# Designing a minibinder for a DUF4019 protein

The target is a DUF4019 domain-containing protein from the Erythrobacter/Porphyrobacter group of bacteria. The binding site spans its N-terminal helix, the loop and helix that follow, and an exposed strand.

Target sequence: MNFRILFALAGAFALAACNPVEQFGIAEERIDTFHARYNEGDAGALYAMTGETFREVTDPEDMGSLVAMFTARLGRIESSERSGFNTSFNNGLNVTTVTMDTQFEQGAGTETYIFHGTGEDMELVGWQVNSPRLMLSPEEMRMLSENEGTASPELPERRVIPERSAD

Starting binder, 86 residues: SKEAIKREIRADFEAYAQDIVDEANEVTDAFEARLEEDEDGNLVANLYVMVDEPSLSEEQSARMTELIQAFQAGFALSNALIAAVN

A model of the two together, with the target as the first chain:
Amino acid sequence: MNFRILFALAGAFALAACNPVEQFGIAEERIDTFHARYNEGDAGALYAMTGETFREVTDPEDMGSLVAMFTARLGRIESSERSGFNTSFNNGLNVTTVTMDTQFEQGAGTETYIFHGTGEDMELVGWQVNSPRLMLSPEEMRMLSENEGTASPELPERRVIPERSAD
Amino acid sequence: SKEAIKREIRADFEAYAQDIVDEANEVTDAFEARLEEDEDGNLVANLYVMVDEPSLSEEQSARMTELIQAFQAGFALSNALIAAVN
Repeated sequence: MNFRILFALAGAFALAACNPVEQFGIAEERIDTFHARYNEGDAGALYAMTGETFREVTDPEDMGSLVAMFTARLGRIESSERSGFNTSFNNGLNVTTVTMDTQFEQGAGTETYIFHGTGEDMELVGWQVNSPRLMLSPEEMRMLSENEGTASPELPERRVIPERSAD
Repeated sequence: SKEAIKREIRADFEAYAQDIVDEANEVTDAFEARLEEDEDGNLVANLYVMVDEPSLSEEQSARMTELIQAFQAGFALSNALIAAVN
């Protein structure tokens, strides 16, 4: 069976597809808006930009905690430059990945944005931030999460009344 | 055998996909097309931006769109042929 002829015929009947320059432009505009909302401290507005896939693993409270942690350790975004962009084509799903070299007030970081879909249907499905300043020890994390900063050297705790076991 | 037929389908799709990627790389220097594999071993066509501000003429845009469509159609046909063998 000569399958190459079938593949050539399939290509001749292909439907309209995305314009890769359009994908680049939409992704850049979305990231610019995302950065502006981050700098405004508006976690709700950031969450509103996320797609269903993102929201399946991250609820609004998780997003708010994450943004608060990034803001506390990194500060606001001062500048950002794209370090990579690719858009992939596979089983009908377009995946666009953008990497950014971002300068925060407190230090440098890298961001990865993952989008699904094309054009107006593009949705943000992943956002990752990496920076040495996010690598706090468990002790530093506990101290950061305490109110007023007058942390006791003891582990903060409420005395827990024993509950029935799940037996 | 069924496995021999599936291997032939995959090989023919790969050759077709590589021809598309090679043609895409002749259209422009603003993007580099690469034929890659995902975690499951499926072929993926990736377009990487190679310049600060990519742009394409109308003719280049139409050609790139046509090649992307051809890859997606070939991918869909490959999956359908594999499924039909089962």

The binder's first helix lies against target F3 and F7, and its second strand pairs with the target strand from F85 to F89. Its second helix runs past target P20 and F89 to reach the N-terminal helix. All structures and binding effects described here are computed, not measured.

## The first helix and the paired strand

What does D12E do in the binder's first helix? Predicted binding is about the same, and the starting design remains the running best. Both side chains touch target F3, R4 and F7. The longer glutamate forms a salt bridge with R4 but gives up a hydrogen bond to the F3 backbone, while binder Y16 loses its bond to the F7 backbone. Gain and loss may cancel.

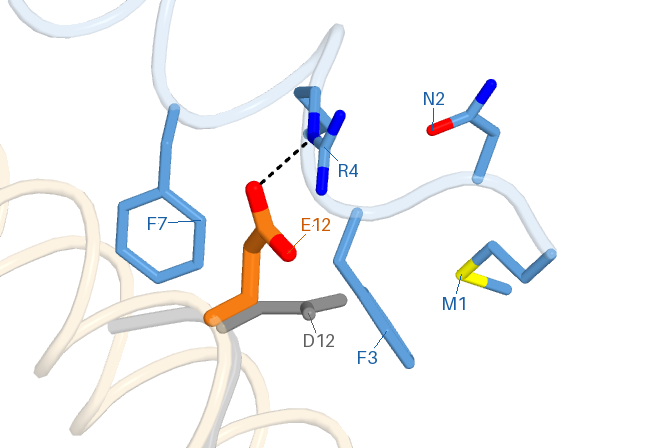
D12E near target F3, R4 and F7, with the old side chain gray, the new one orange and target residues blue. Throughout, dashed lines are the polar contacts of just the one model drawn; a bond that most other predictions lack is treated as absent in the text.

How does Y16W fare, one turn along? It is predicted to be harmless, but brings no gain and is not kept. Tryptophan still rests on target F7 without tyrosine's hydrogen bond to that residue's backbone, suggesting that the bond is dispensable.

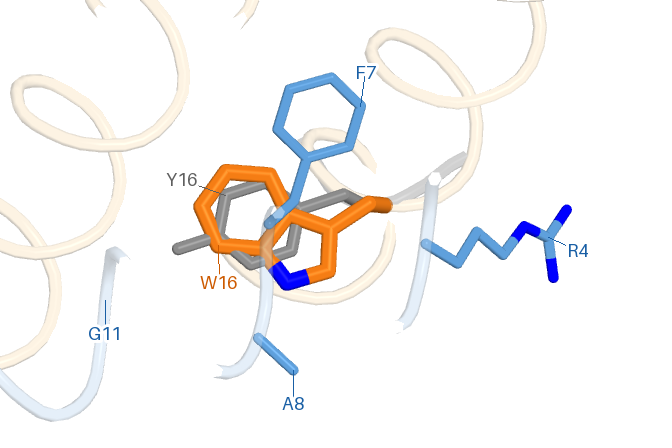
Y16W with target R4, F7, A8 and G11.

What happens with V49W in the binder's second strand? The modelled interaction gets much weaker, and valine stays. Valine touches target F85 and shares a backbone hydrogen bond with it. Tryptophan touches F85 and reaches target V21, but the bond disappears and binder F31 loses target P20 and V21. The bulky ring probably disrupts both the strand pairing and the packing beside it.

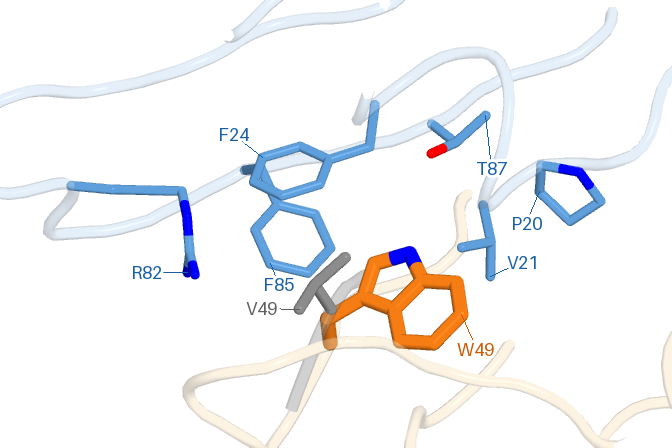
V49W among target P20, V21, F24 and F85.

## Around the target's strand

Does N79D, in the binder's second helix, make a difference? The mutant is level by the score and is set aside. Both asparagine and aspartate only graze target N91, so the added charge seems to have little to act on.

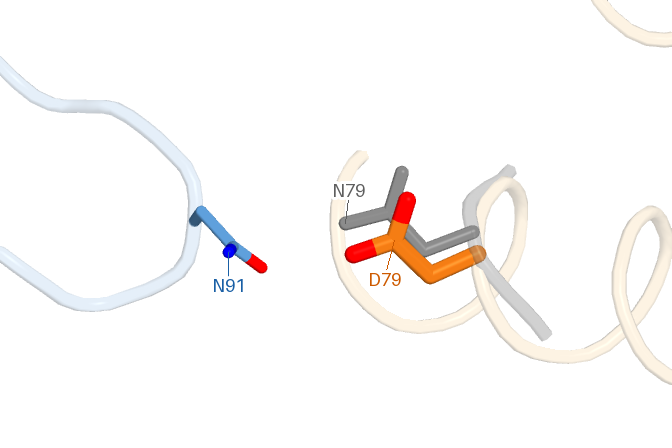
N79D beside target N91.

What is the effect of I68F, earlier in that helix? It is predicted to diminish binding and is dropped. Isoleucine fits among target A17, P20 and F89, whereas phenylalanine keeps only F89. Binder L47 also loses its contact with F89, which suggests that the ring crowds a shared hydrophobic cluster.

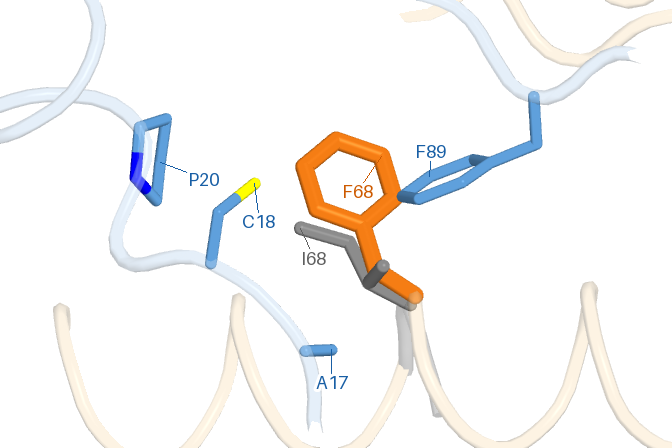
I68F with target A17, C18, P20 and F89.

How does A45L, on the second strand, compare? It is superior by the score and becomes the running best. Alanine and leucine make the same backbone hydrogen bond with target F89, so the contacts do not explain the gain. Leucine's greater tendency to form strands is one possible reason.

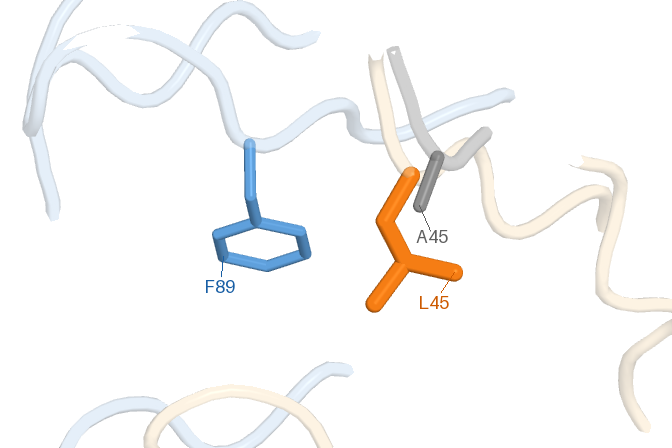
A45L next to target F89.

## Along the binder's second helix

With L45 in place, what does G74Y do? Predicted binding hardly changes, so glycine stays. Glycine just brushes target F7, and tyrosine finds no lasting partner. The binder shifts on the target: its E8, I9 and D12 no longer pack against target F3, while its I68 meets target C18.

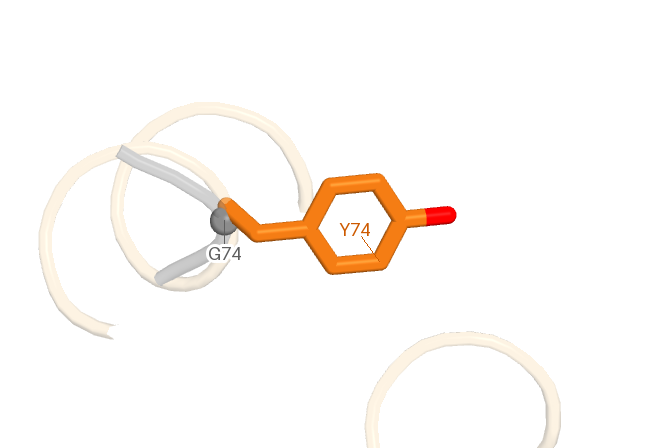
G74Y, with the old binder laid onto the new pose and no target residue close enough to draw.

What comes of A70E? This mutation is predicted to be neutral and is not retained. Alanine sits at the fringe of target G11 and A14, and glutamate makes fuller contact with G11. It forms no salt bridge, which may be why the extra reach counts for little.

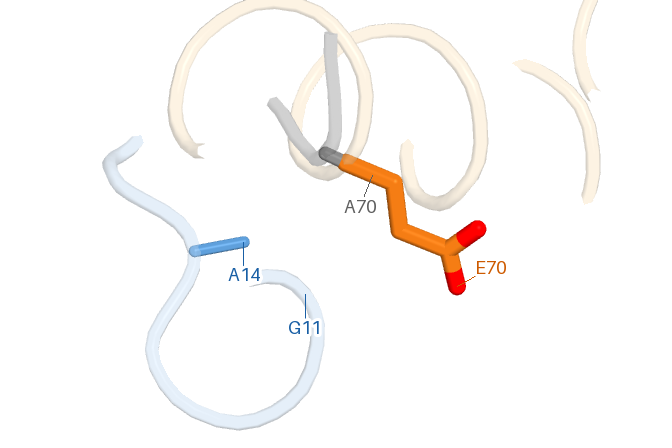
A70E near target G11 and A14.

How does the interface respond to I68K? Predicted binding is far weaker, and the mutant is discarded. Lysine touches target F89, as isoleucine does, and adds a hydrogen bond to the backbone of target C18. However, binder L47 again loses F89. Disturbed packing and a charge in hydrophobic surroundings probably outweigh the new bond.

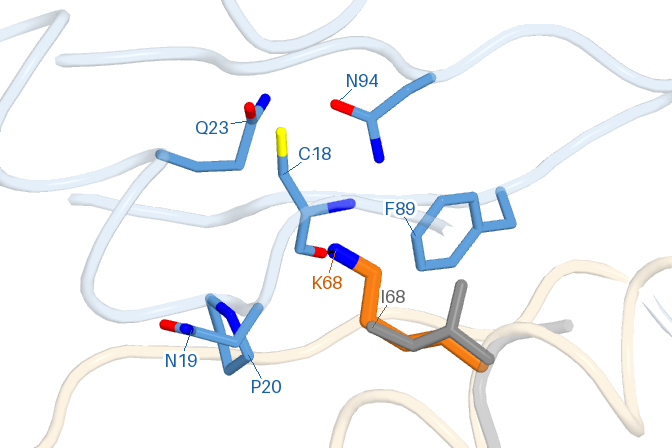
I68K among target C18, N19, P20 and F89.

What about T65V, facing the target's loop? It is predicted to boost binding and joins A45L in the running best. Threonine touches target A17 and hydrogen-bonds to the C18 backbone. Valine, similar in shape but nonpolar, lies against target N19 instead, while binder I68 gains contact with A17 and binder L81 with target F7. Better packing along the helix may more than repay the lost bond.

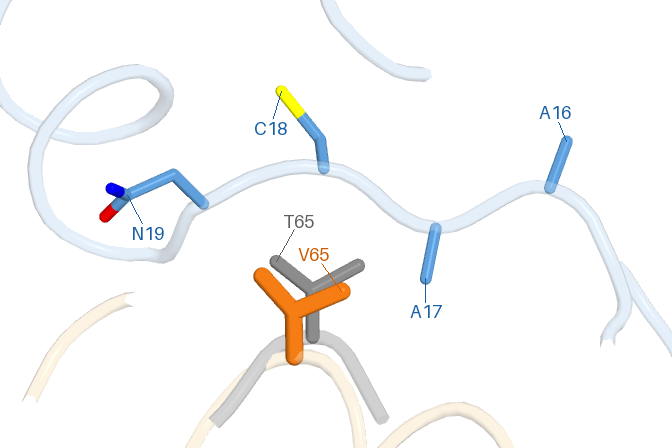
T65V beside target A16, A17, C18 and N19.

Does L77W alter the picture? The modelled interaction stays about as strong, and leucine is retained. Leucine nestles against target L6, F7 and A10, while tryptophan holds no consistent contact. Binder E8 and I9 also come away from target F3. The contacts do not explain why these losses cost so little.

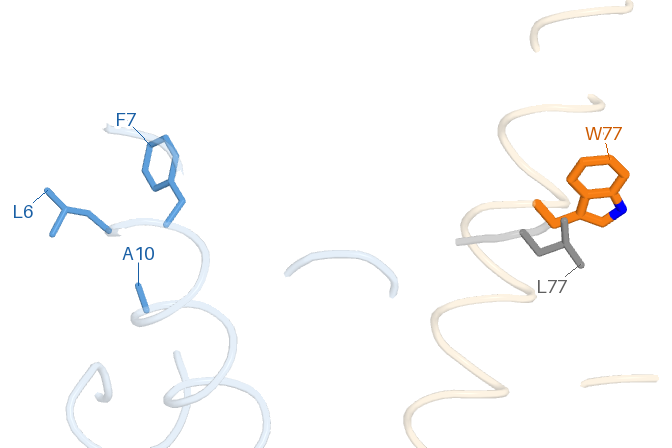
L77W with target L6, F7 and A10.

## The borders of the paired strand

What follows from F31L in the binder's first strand? The mutant is inferior by the score and is not carried forward. Phenylalanine covers target P20 and V21, but leucine reaches only P20. The reduced hydrophobic coverage is the likely cost, despite a new salt bridge between binder D12 and target R4.

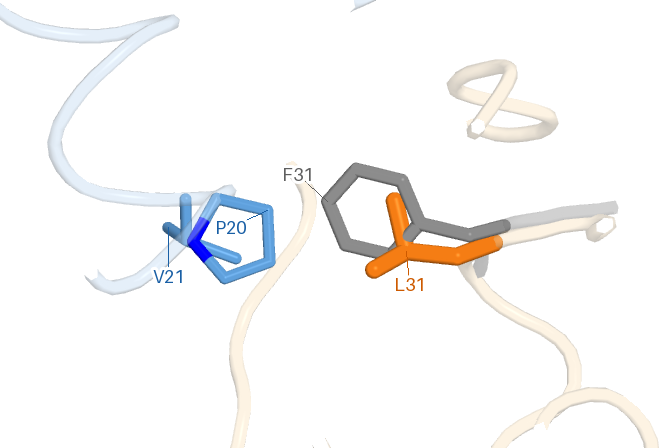
F31L beside target P20 and V21.

How does F75Q play out in the second helix? Predicted binding is stronger, so the running best now carries it along with A45L and T65V. Phenylalanine merely rests against target N90 and N91. Glutamine keeps those contacts and hydrogen-bonds to N90 and the N91 backbone, so an amide appears to suit this polar patch better. Binder D38 also gains a hydrogen bond to N90, and binder L45 settles against target F89.

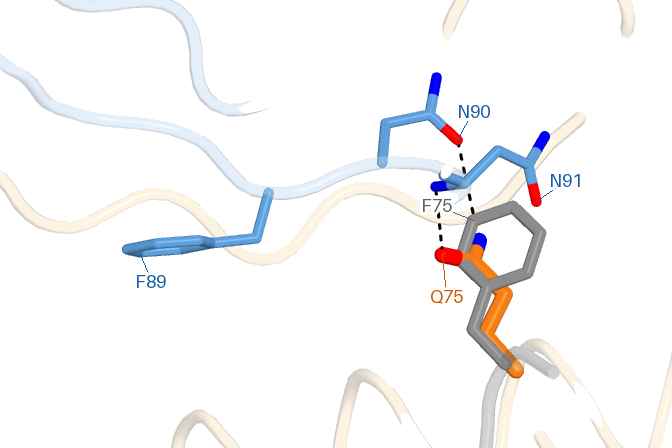
F75Q with target F89, N90 and N91.

What does P54N do in the loop after the binder's second strand? It is predicted to be harmful, and proline stays. Proline sits against target F24, whereas asparagine only skims target V21. Binder L56 loses V21 and binder D52 loses its backbone hydrogen bond to target R82, although binder E53 gains a salt bridge there. Proline probably supplies both a nonpolar surface and the rigidity that positions this loop.

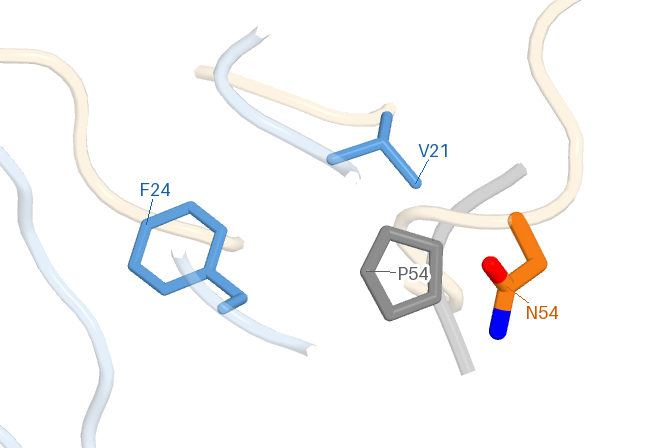
P54N near target V21 and F24.

Does E36D matter in the first strand? The two designs are about equal by the score, leaving the running best unchanged. Neither acid makes lasting contact with the target, so little effect is expected from shortening the side chain.

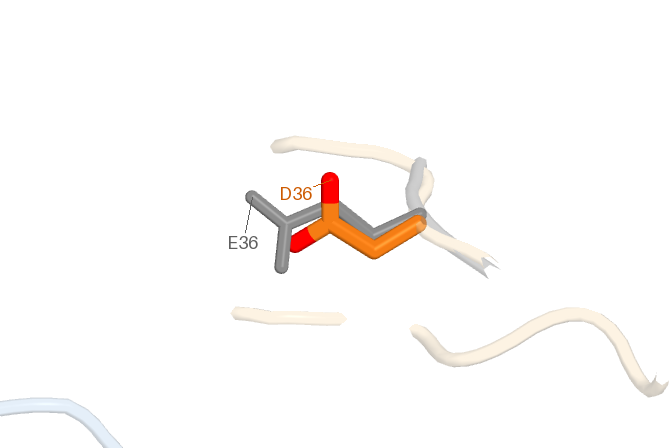
E36D, with no target residue close enough to draw.

## The helix faces toward target F7 and F89

What is the result of F13V in the first helix? Predicted binding holds steady, and the mutation is not adopted. The smaller valine still reaches target F7, and binder D12 now touches F7 too. An aromatic ring seems unnecessary here.

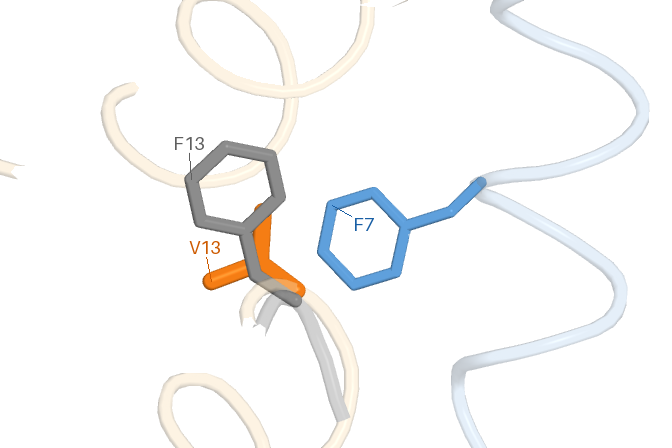
F13V beside target F7.

How does I68Y fare in the second helix? It is predicted to diminish binding greatly, so isoleucine stays. Isoleucine touches target P20 and F89. Tyrosine keeps F89, trades P20 for target C18 and hydrogen-bonds to target N94. Meanwhile binder L45 and L47 lose F89, and binder Q75 no longer packs against target N90. As with phenylalanine and lysine, a longer side chain seems to push its neighbours off the target.

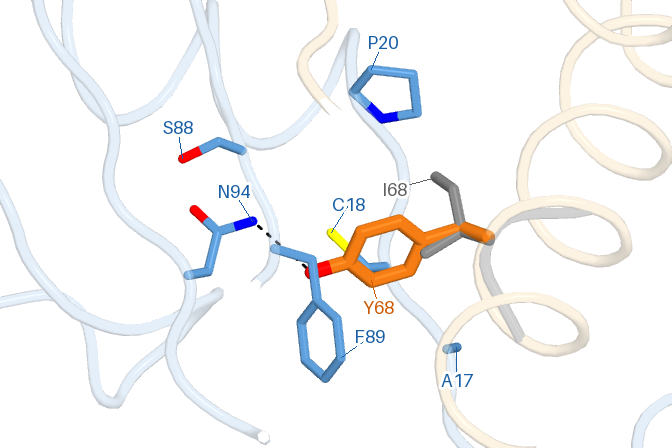
I68Y among target C18, P20, F89 and N94.

## The interface as a whole

The best design overall combines A45L, T65V and F75Q, and its predicted binding is far stronger than that of the starting design.

Its sequence: SKEAIKREIRADFEAYAQDIVDEANEVTDAFEARLEEDEDGNLVLNLYVMVDEPSLSEEQSARMVELIQAFQAGQALSNALIAAVN

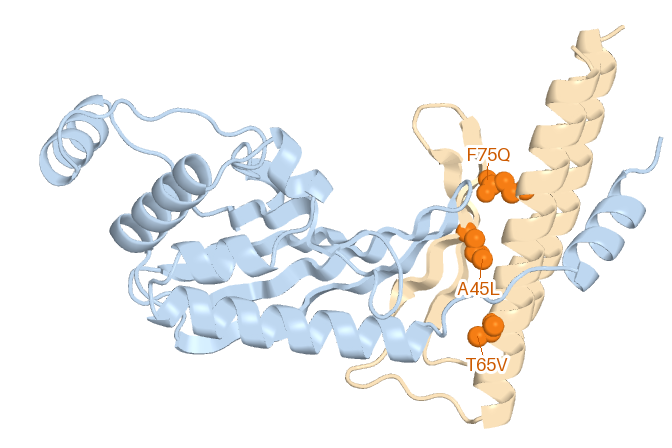
The whole final complex, with the target pale blue, the binder pale orange and the side chains changed by A45L, T65V and F75Q as orange spheres.

The predictions favor a binder that pairs its backbone with target F85, T87 and F89 and packs closely around target P20, V21, F24 and F89. On the binder's strand, that means leucine at 45 and a compact valine at 49, with L47 left in contact with target F89. Binder position 68 does best with isoleucine among the residues tried. The ring of binder F31 is favored over target P20 and V21, as is binder P54 against target F24.

At the edges of this core, the predictions favor nonpolar valine at binder position 65 and hydrogen-bonding glutamine at 75, facing target N90 and N91. The side facing the target's N-terminal helix is more tolerant: the mutations tried at binder positions 12, 13, 16, 70, 74 and 77 leave predicted binding about the same.

The changes to avoid, by these predictions, are aromatic or long charged side chains at binder position 68, tryptophan's bulk at 49, a smaller side chain at 31 and the loss of proline at 54. A new hydrogen bond or salt bridge does not appear to make up for disturbing the hydrophobic core of this interface.